# Side-chain swaps in a minibinder for a CsbD-like protein

The target is a CsbD-like domain-containing protein from *Nitrococcus mobilis*. Its binding site spans helices and their adjoining loops, mixing hydrophobic, polar and charged side chains.

Target sequence: MSWNTVQGDWQRHVGQVRILWSRLTEGELQEINGRREKLIDKIHERYQVPKDLADEQVRIFENRFDEPNPKIEREKRGEEIVPGPGKALGSDAGT

Starting minibinder, 92 residues: FSEGQKRAVFEEIRAHLRAGVARIEQIDSAGEAERALVQLSSEADDILDQRLAGHPADRNEVARPVKEAKVELLLGSLDRVQERVRRRRAAQ

Co-folded model of the target and the binder:
């Protein structure tokens, strides 16, 4: 649903995409034409990030268009996903 | 790069974004603000590449929170400018 919003009004969202990925040219944005996979391909090319990380970046953007719904209540309750076990416990501010 | 060093790079970029947004909040033209936000975003990308040059794995780790900050700060600023312009025109 959220990407459908972007695709349905691509010209309205092109400016947002340009701001978030400033290395993409206007011509490249027109070639993308609201297609999510093409945006991922261009991010991969211009930013030299793996496609799975480019996909993650696009998800961060499209999550702005998610509706409030029961999923948000459930995730808010259990939202403690951390990248890994490497959190710091030191009080001495250094370690 | 250590976690602390990568965090410091992120914080530098975030501070740069915040300073730029503060200046951009004074712009009354949505088009001018958009162009300024694009330039600010480009500056953030340049900082990231410069600080972590030659270290793509470290750069990629920092790129995610940088993208989150861009969504929060840059698109938030764009939304506010667009809303301000819309309200002024509706009040005329």
């Amino acid at each position: 649903m959220s990407w459908n919003t972007v695709q349905g009004d691509w010209q309205r969202h092109v400016g947002q995409v340009r701001i978030l990925w400033s290395r993409l040219t206007e011509g490249e944005l027109q070639e993308i034409n609201g297609r999510r996979e093409k945006l991922i391909d261009k991010i991969h090319e211009r930013y030299q990030v793996p496609k799975d990380l480019a996909d993650e970046q696009v998800r961060i953007f499209e999550n702005r268009f998610d509706e409030p719904n029961p999923k948000i209540e459930r995730e808010k309750r259990g939202e403690e996903i951390v990248p890994g076990p490497g959190k710091a416990l030191g009080s001495d501010a250094g370690t | 790069f250590s976690e602390g060093q990568k965090r410091a790079v992120f914080e530098e970029i975030r501070a740069h974004l915040r300073a730029g947004v503060a200046r951009i909040e004074q712009i009354d033209s949505a088009g001018e603000a958009e162009r300024a936000l694009v330039q600010l975003s480009s500056e953030a990308d340049d900082i990231l590449d410069q600080r972590l040059a030659g270290h793509p794995a470290d750069r990629n780790e920092v790129a995610r929170p940088v993208k989150e900050a861009k969504v929060e700060l840059l698109l938030g600023s764009l939304d506010r400018v667009q809303e301000r312009v819309r309200r002024r025109r509706a009040a005329q």

All structures and binding outcomes here are computed predictions, not experimental measurements.

Initially, the binder's second helix runs past target Ile19, Ser22 and Arg23, while its third reaches target Ile19, Leu20, Ile60 and Arg64. Each step alters the baseline, the best design so far. Swaps always refer to binder residues.

## Asp45→Lys, Leu74→Arg and Leu78→Asp

Had the binder carried these swaps, would it hold the target more firmly? No, far less firmly, by prediction.

Binder Asp45 hydrogen-bonds to target Ser22 and Tyr47, and both leucines rest against target Ile19. The variant cannot be placed reliably. Charges beside Ile19, or lysine near target Arg23, are plausible liabilities, but their effects cannot be separated.

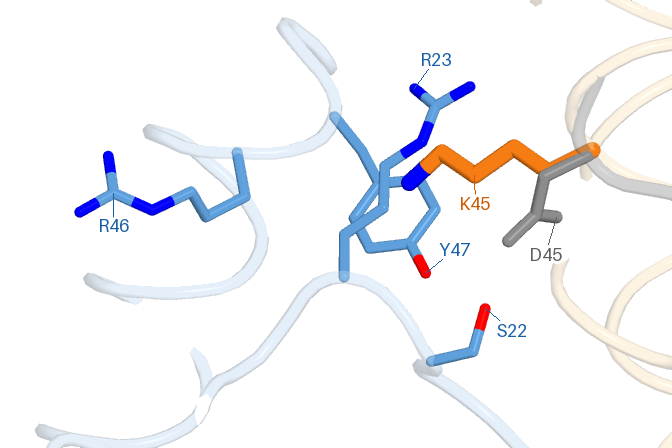
Asp45→Lys, overlaid on the earlier pose, with the old side chain gray, the new one orange, and target Ser22, Arg23, Arg46 and Tyr47 blue. The close-ups each come from a single predicted structure, whose polar contacts are dashed; some don't hold up in repeat predictions, and the text doesn't count them.

## Gly76→Asp

Suppose Gly76→Asp were introduced. What would happen to binding? Little change is predicted.

Gly76, in the binder's third helix, has no consistent target partner. Aspartate forms salt bridges with target Arg64 and Arg74, perhaps gaining only what it costs to pull these charges from water. The baseline stays.

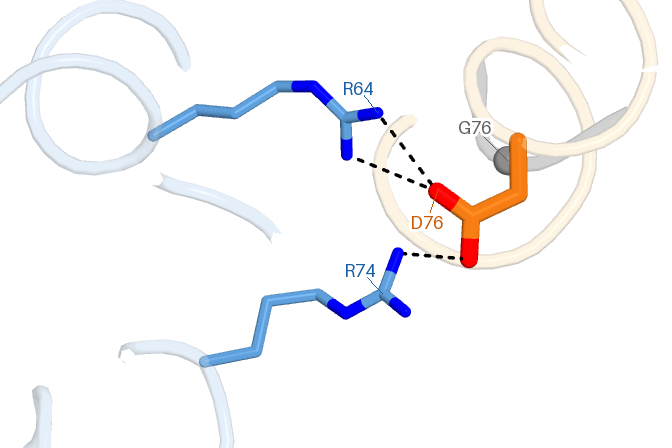
Gly76→Asp beside target Arg64 and Arg74.

## Ser41→Ile

Does binding get worse or better with Ser41→Ile? Far worse, the prediction says.

Ser41, in the binder's second helix, hydrogen-bonds to the backbone of target Ile19. With isoleucine, no dependable complex emerges. The branched side chain lacks a hydroxyl and probably needs more room than this close approach allows.

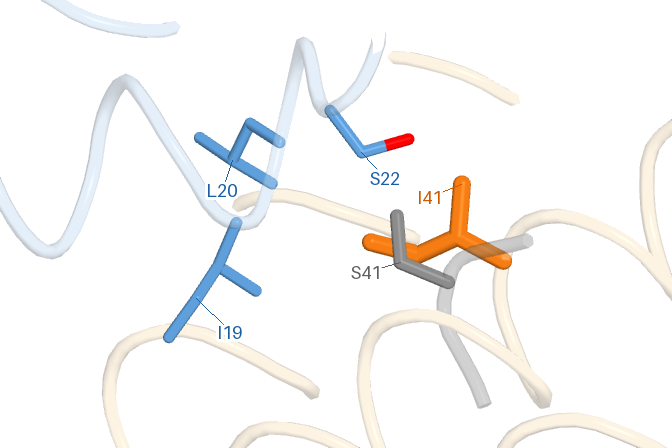
Ser41→Ile with target Ile19, Leu20 and Ser22.

## Asp79→Glu

After Asp79→Glu, does the binder attach better? No, predicted attachment is about as before.

Either acid reaches from the third helix to form a salt bridge with target Arg64, so the pairing seems tolerant of length. Aspartate stays.

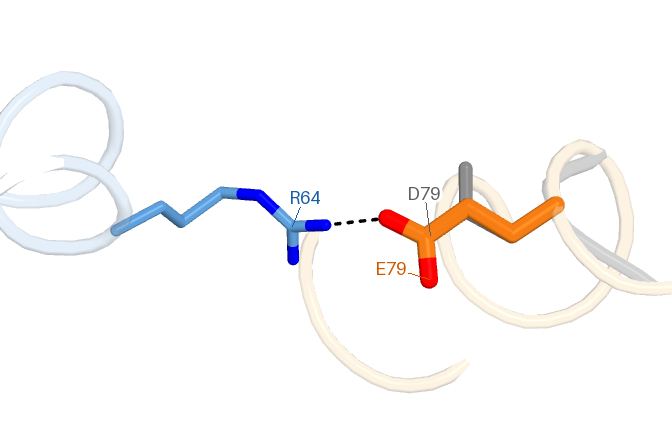
Asp79→Glu near target Arg64, with the old binder overlaid on the new pose.

## Arg59→Gln, Glu68→Val and Leu78→Met

Had these swaps been made, would the hold be firmer? No, the modelled hold is about the same.

Along the third helix, binder Val68 keeps the contact with target Ile60, and Met78 that with target Ile19, both reasonable hydrophobic matches. Binder Gln59 loses arginine's hydrogen bond to the target Gln48 backbone, and binder Asp46 loses its salt bridge to target Arg23. Those links may be dispensable, or their loss offset. Nothing carries forward.

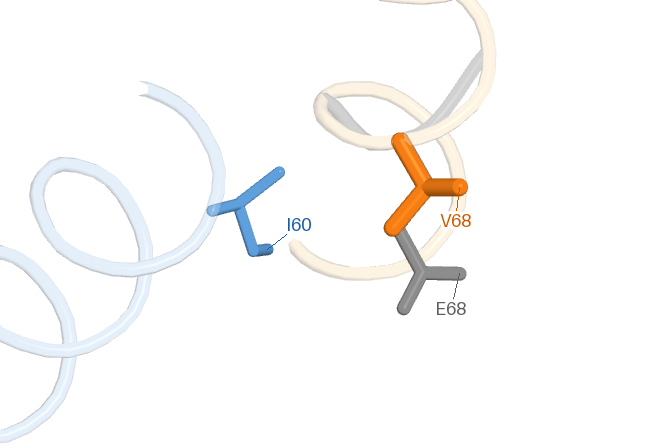
Glu68→Val beside target Ile60.

## Glu3→Lys, Asp49→Glu and Arg64→Tyr

Suppose the binder took these swaps. How would binding respond? Hardly at all, by prediction.

Binder position 3 has no lasting target contact either way, and Glu49 preserves the salt bridge to target Arg23. Binder Tyr64 lies against target Glu56 and Ile60 as arginine does, but cannot pair with Glu56 by charge. Binder Asp46 again loses target Arg23, suggesting that not every salt bridge is essential. The baseline stands.

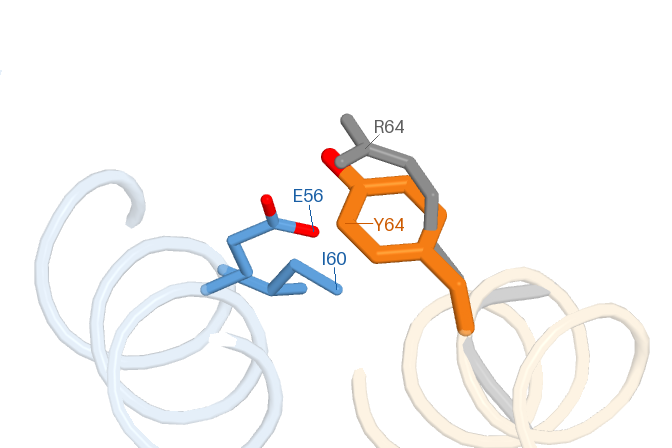
Arg64→Tyr near target Glu56 and Ile60, with the old binder overlaid on the new pose.

## Val38→Ile, Asp49→Glu and Asn60→Phe

Is binding worse or better with this combination? Most likely neither, as modelled.

Binder Ile38 adds target Ser22 to valine's contacts with Arg18 and Ile19, while binder Glu49 still pairs with target Arg23. Binder Phe60 spreads beyond target Leu53 onto Val49 and Pro50, but binder Val71 loses touch with target Arg64. The wider hydrophobic coverage brings no evident net gain and is not kept.

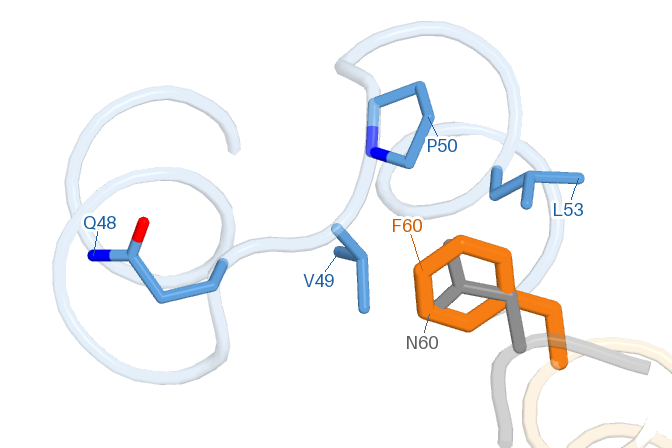
Asn60→Phe with target Gln48, Val49, Pro50 and Leu53.

## Arg59→Ile

Does the binder attach better after Arg59→Ile? No, it is expected to attach about as before.

Isoleucine gives up the hydrogen bond to the target Gln48 backbone and finds no steady replacement. That bond apparently contributes little, though arginine remains in the baseline.

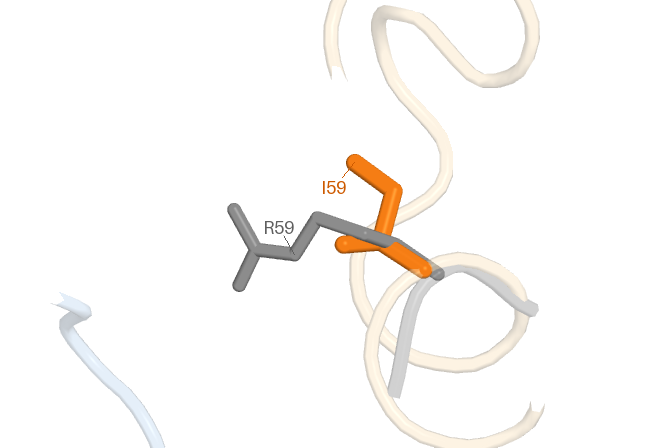
Arg59→Ile, with the old binder overlaid on the new pose and no target residue close enough to draw.

## Arg59→Met

Had the swap been Arg59→Met, would the binder hold more firmly? No, about as firmly, by prediction.

Methionine is unbranched and flexible, yet it also loses the link to target Gln48. Side-chain shape seems to matter little here, and the baseline is unchanged.

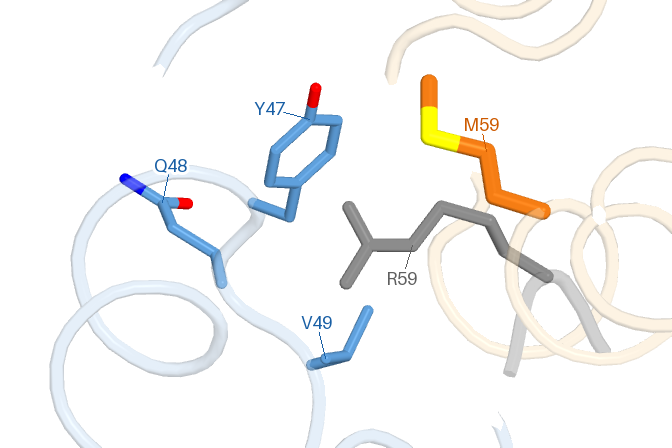
Arg59→Met with target Tyr47, Gln48 and Val49.

## Leu37→Gln, Ala63→Pro and Leu78→Met

Suppose these swaps came together. What would binding do? It is predicted to weaken, so they are dropped.

Binder Gln37 and Met78 still meet target Ile19, while Pro63 loses alanine's faint contact with target Gln57. These contacts hardly explain the decline. Proline may disturb the third helix, or polar glutamine may suit Ile19 poorly.

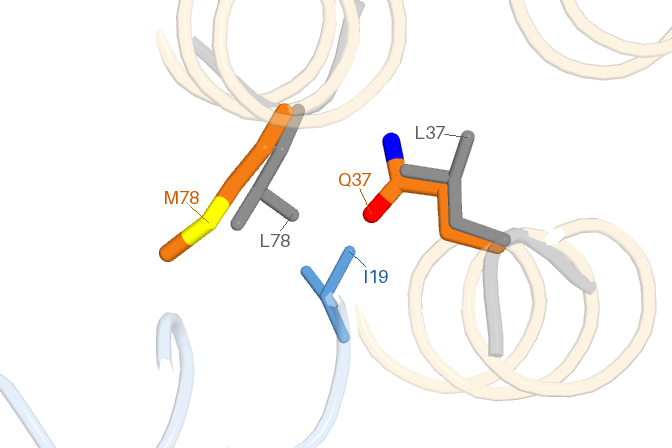
Leu78→Met and Leu37→Gln around target Ile19, with the old binder overlaid on the new pose.

## Val38→Ile, Asp45→Glu and Lys67→His

Does binding get worse or better with these swaps? Better, by prediction, and all three enter the baseline.

Binder Ile38 keeps valine's contacts with target Arg18 and Ile19. Binder Glu45 retains the hydrogen bonds to target Ser22 and Tyr47, and its longer reach adds the Ser22 backbone and a salt bridge to Arg23.

Binder His67, like lysine, sits against target Trp21, Gln57 and Ile60, but it also leans on Leu20 and hydrogen-bonds to the backbone of Gln57 instead of Leu20. Binder Lys70 now touches target Leu20, while binder Glu68 leaves target Ile60. The longer acid or the ring may help, but no swap can be credited alone.

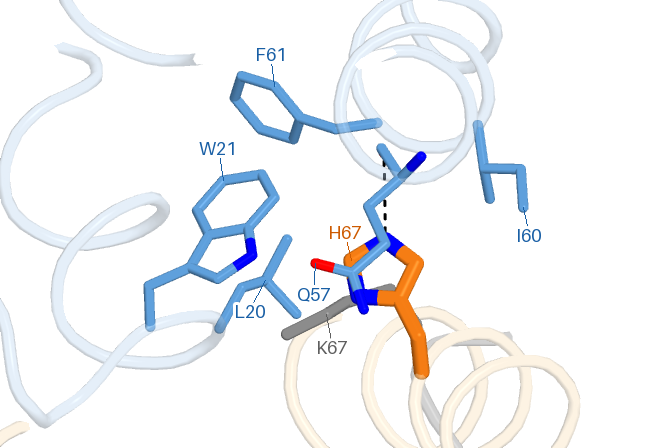
Lys67→His among target Leu20, Trp21, Gln57, Ile60 and Phe61.

## Ser41→Tyr, Glu45→Trp and Leu74→Phe

With these aromatic swaps, does the binder attach better? No, it is predicted to attach far less well.

Binder Tyr41 touches target Ile19 and Leu20 but loses serine's hydrogen bond. Binder Trp45 lies against target Arg23, Tyr47 and Val49 without glutamate's polar bonds. Binder Phe74 extends beyond target Ile19 to Gln16, Leu20 and Phe65, while binder Leu75 loses target Gln16 and Ile19. Bulk seems a poor substitute for the polar fit, consistent with Ser41→Ile, though the blame may be shared.

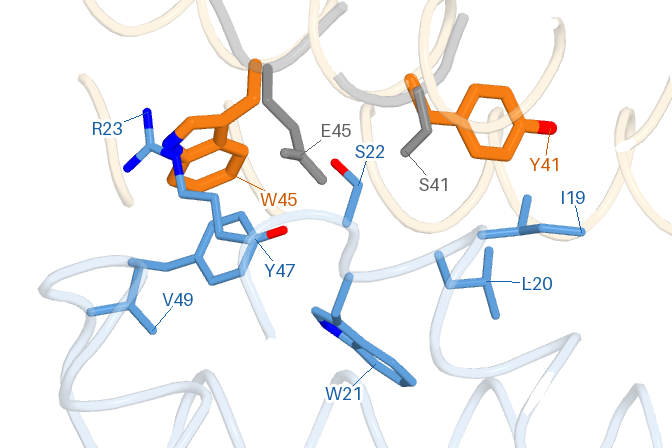
Glu45→Trp and Ser41→Tyr with target Ile19 through Arg23, Tyr47 and Val49.

## Gly76→Asp

Had the current baseline carried Gly76→Asp, would it hold more firmly? No, the computed hold is about the same.

Where glycine has no regular partner, aspartate again pairs with target Arg64. That bridge appears to add little in either background, so glycine stays.

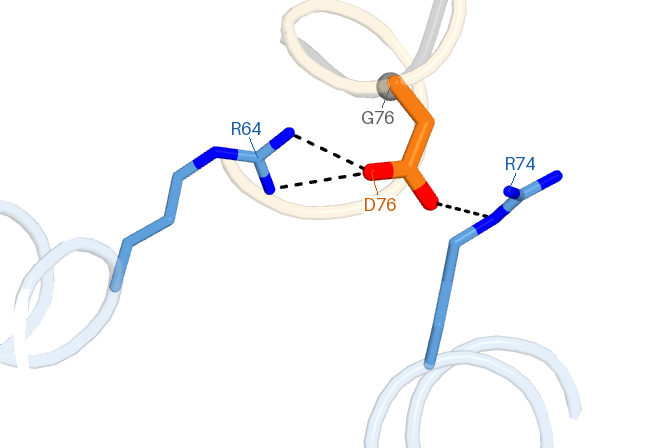
Gly76→Asp near target Arg64 and Arg74, with the old binder overlaid on the new pose.

## Glu45→Asp, His67→Phe and Gly76→Asp

Suppose these swaps were introduced. What would happen to binding? Little change is expected.

Binder Asp45 keeps target Ser22 and Tyr47 but loses glutamate's extra bonds. Binder Phe67 preserves histidine's packing without its hydrogen bond, Asp76 only grazes target Arg64, and binder Lys70 leaves target Leu20. A ring at binder position 67 may therefore matter more than those polar links, though this step does not isolate it. The baseline stands.

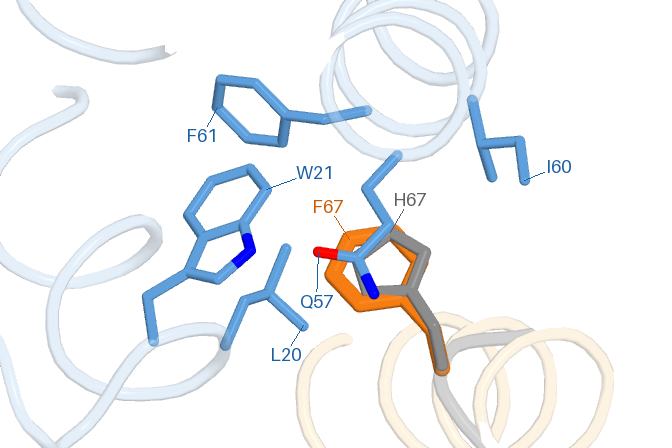
His67→Phe among target Leu20, Trp21, Gln57, Ile60 and Phe61.

## Ala63→Met

Is binding worse or better with Ala63→Met? Better, as modelled, and methionine joins the baseline.

Alanine, in the third helix, only brushes target Leu53 and Gln57. Methionine reaches Val49 in a target loop. This lone swap earns the credit, plausibly because its long, helix-friendly side chain covers hydrophobic surface beyond alanine's reach.

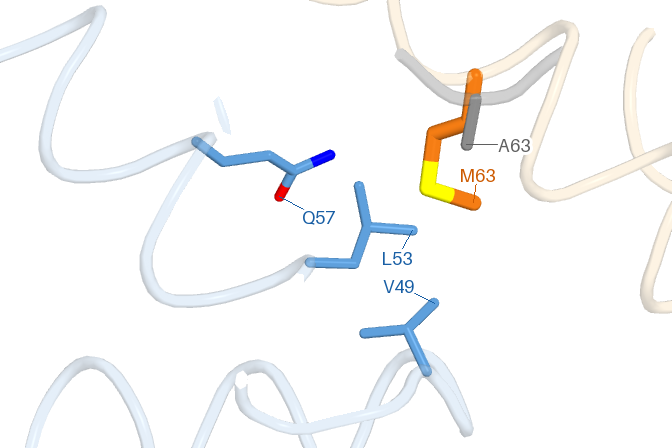
Ala63→Met with target Val49, Leu53 and Gln57.

## Asp79→Glu

Does this baseline attach better after Asp79→Glu? No, about as before, by prediction.

Both acids again form the salt bridge to target Arg64, so extra reach seems unnecessary. Aspartate is retained.

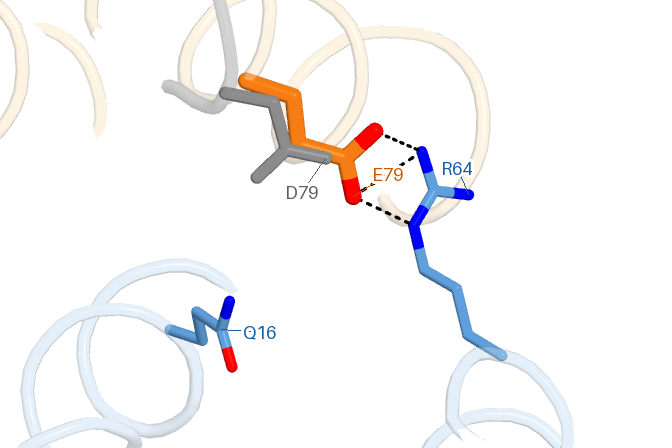
Asp79→Glu with target Gln16 and Arg64.

## Leu78→Met

Had Leu78→Met been made alone, would the hold be firmer? No, the predicted hold is much the same.

Methionine rests on target Ile19 as leucine does, and the backbone of binder Ser42 gains a hydrogen bond to target Ser22. Either hydrophobic side chain seems adequate, which points to the other swaps in the earlier proline-containing variant. Leucine stays.

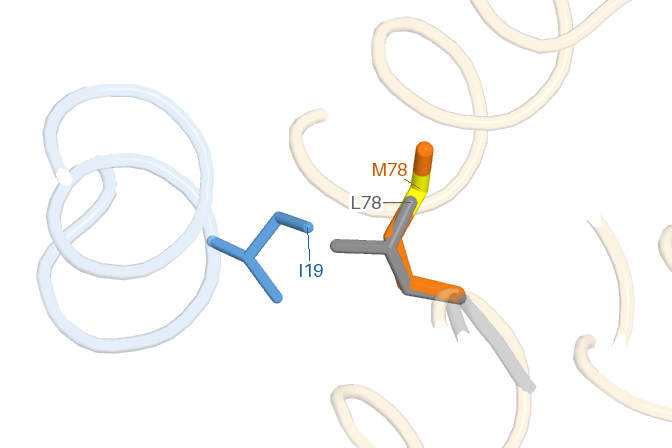
Leu78→Met near target Ile19, with the old binder overlaid on the new pose.

## Glu34→Met, Arg59→Met and His67→Asn

Suppose the binder carried these swaps. What would happen to binding? It is predicted to weaken greatly.

In the baseline, binder Glu34 skims target Gly15 and Ile19, Arg59 bonds to the backbone of target Tyr47 and Gln48, and His67 nestles beside target Trp21. The variant has no trustworthy placement. Since Arg59→Met alone is tolerated in the starting design, losing the histidine ring is a plausible cause, although Glu34→Met cannot be excluded.

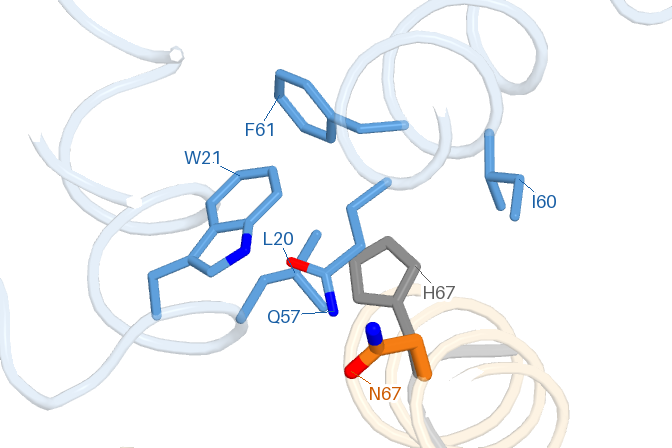
His67→Asn, overlaid on the earlier pose, among target Leu20, Trp21, Gln57, Ile60 and Phe61.

## What this target wants from a binder

The best design carries Val38→Ile, Asp45→Glu, Ala63→Met and Lys67→His, and is predicted to bind better than the start.

Final sequence: FSEGQKRAVFEEIRAHLRAGVARIEQIDSAGEAERALIQLSSEAEDILDQRLAGHPADRNEVMRPVHEAKVELLLGSLDRVQERVRRRRAAQ

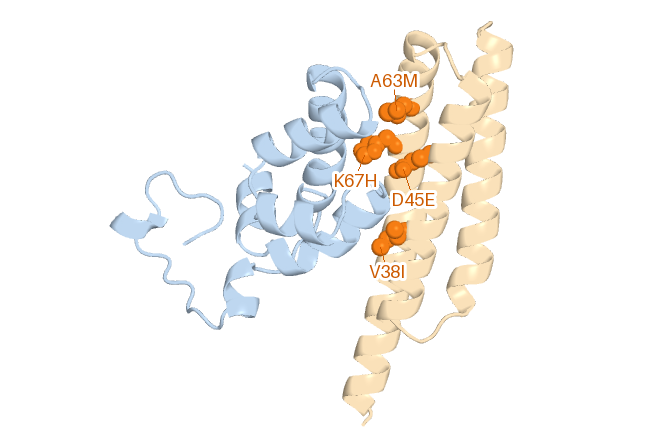
The final complex, with the target pale blue, the binder pale orange and side chains that differ from the start as orange spheres.

The predictions favor hydrophobic side chains at binder positions 37, 38, 71, 74, 75 and 78, surrounding target Ile19 and Leu20, although positions 71 and 75 are never varied. Beside this patch, they favor a small hydrogen-bonding serine at binder position 41 and an acid at 45 facing target Ser22, Arg23 and Tyr47. On the third helix, they favor methionine at 63, reaching target Val49, and, less certainly, a ring such as histidine or phenylalanine at 67.

Binder positions 59, 76 and 79 tolerate the single swaps tried, without predicted gain. The clearest thing to avoid is bulk at position 41. Combined swaps also caution against charges at 74 and 78, lysine or tryptophan at 45, glutamine at 37, proline at 63 and asparagine at 67, though none of these is tested alone.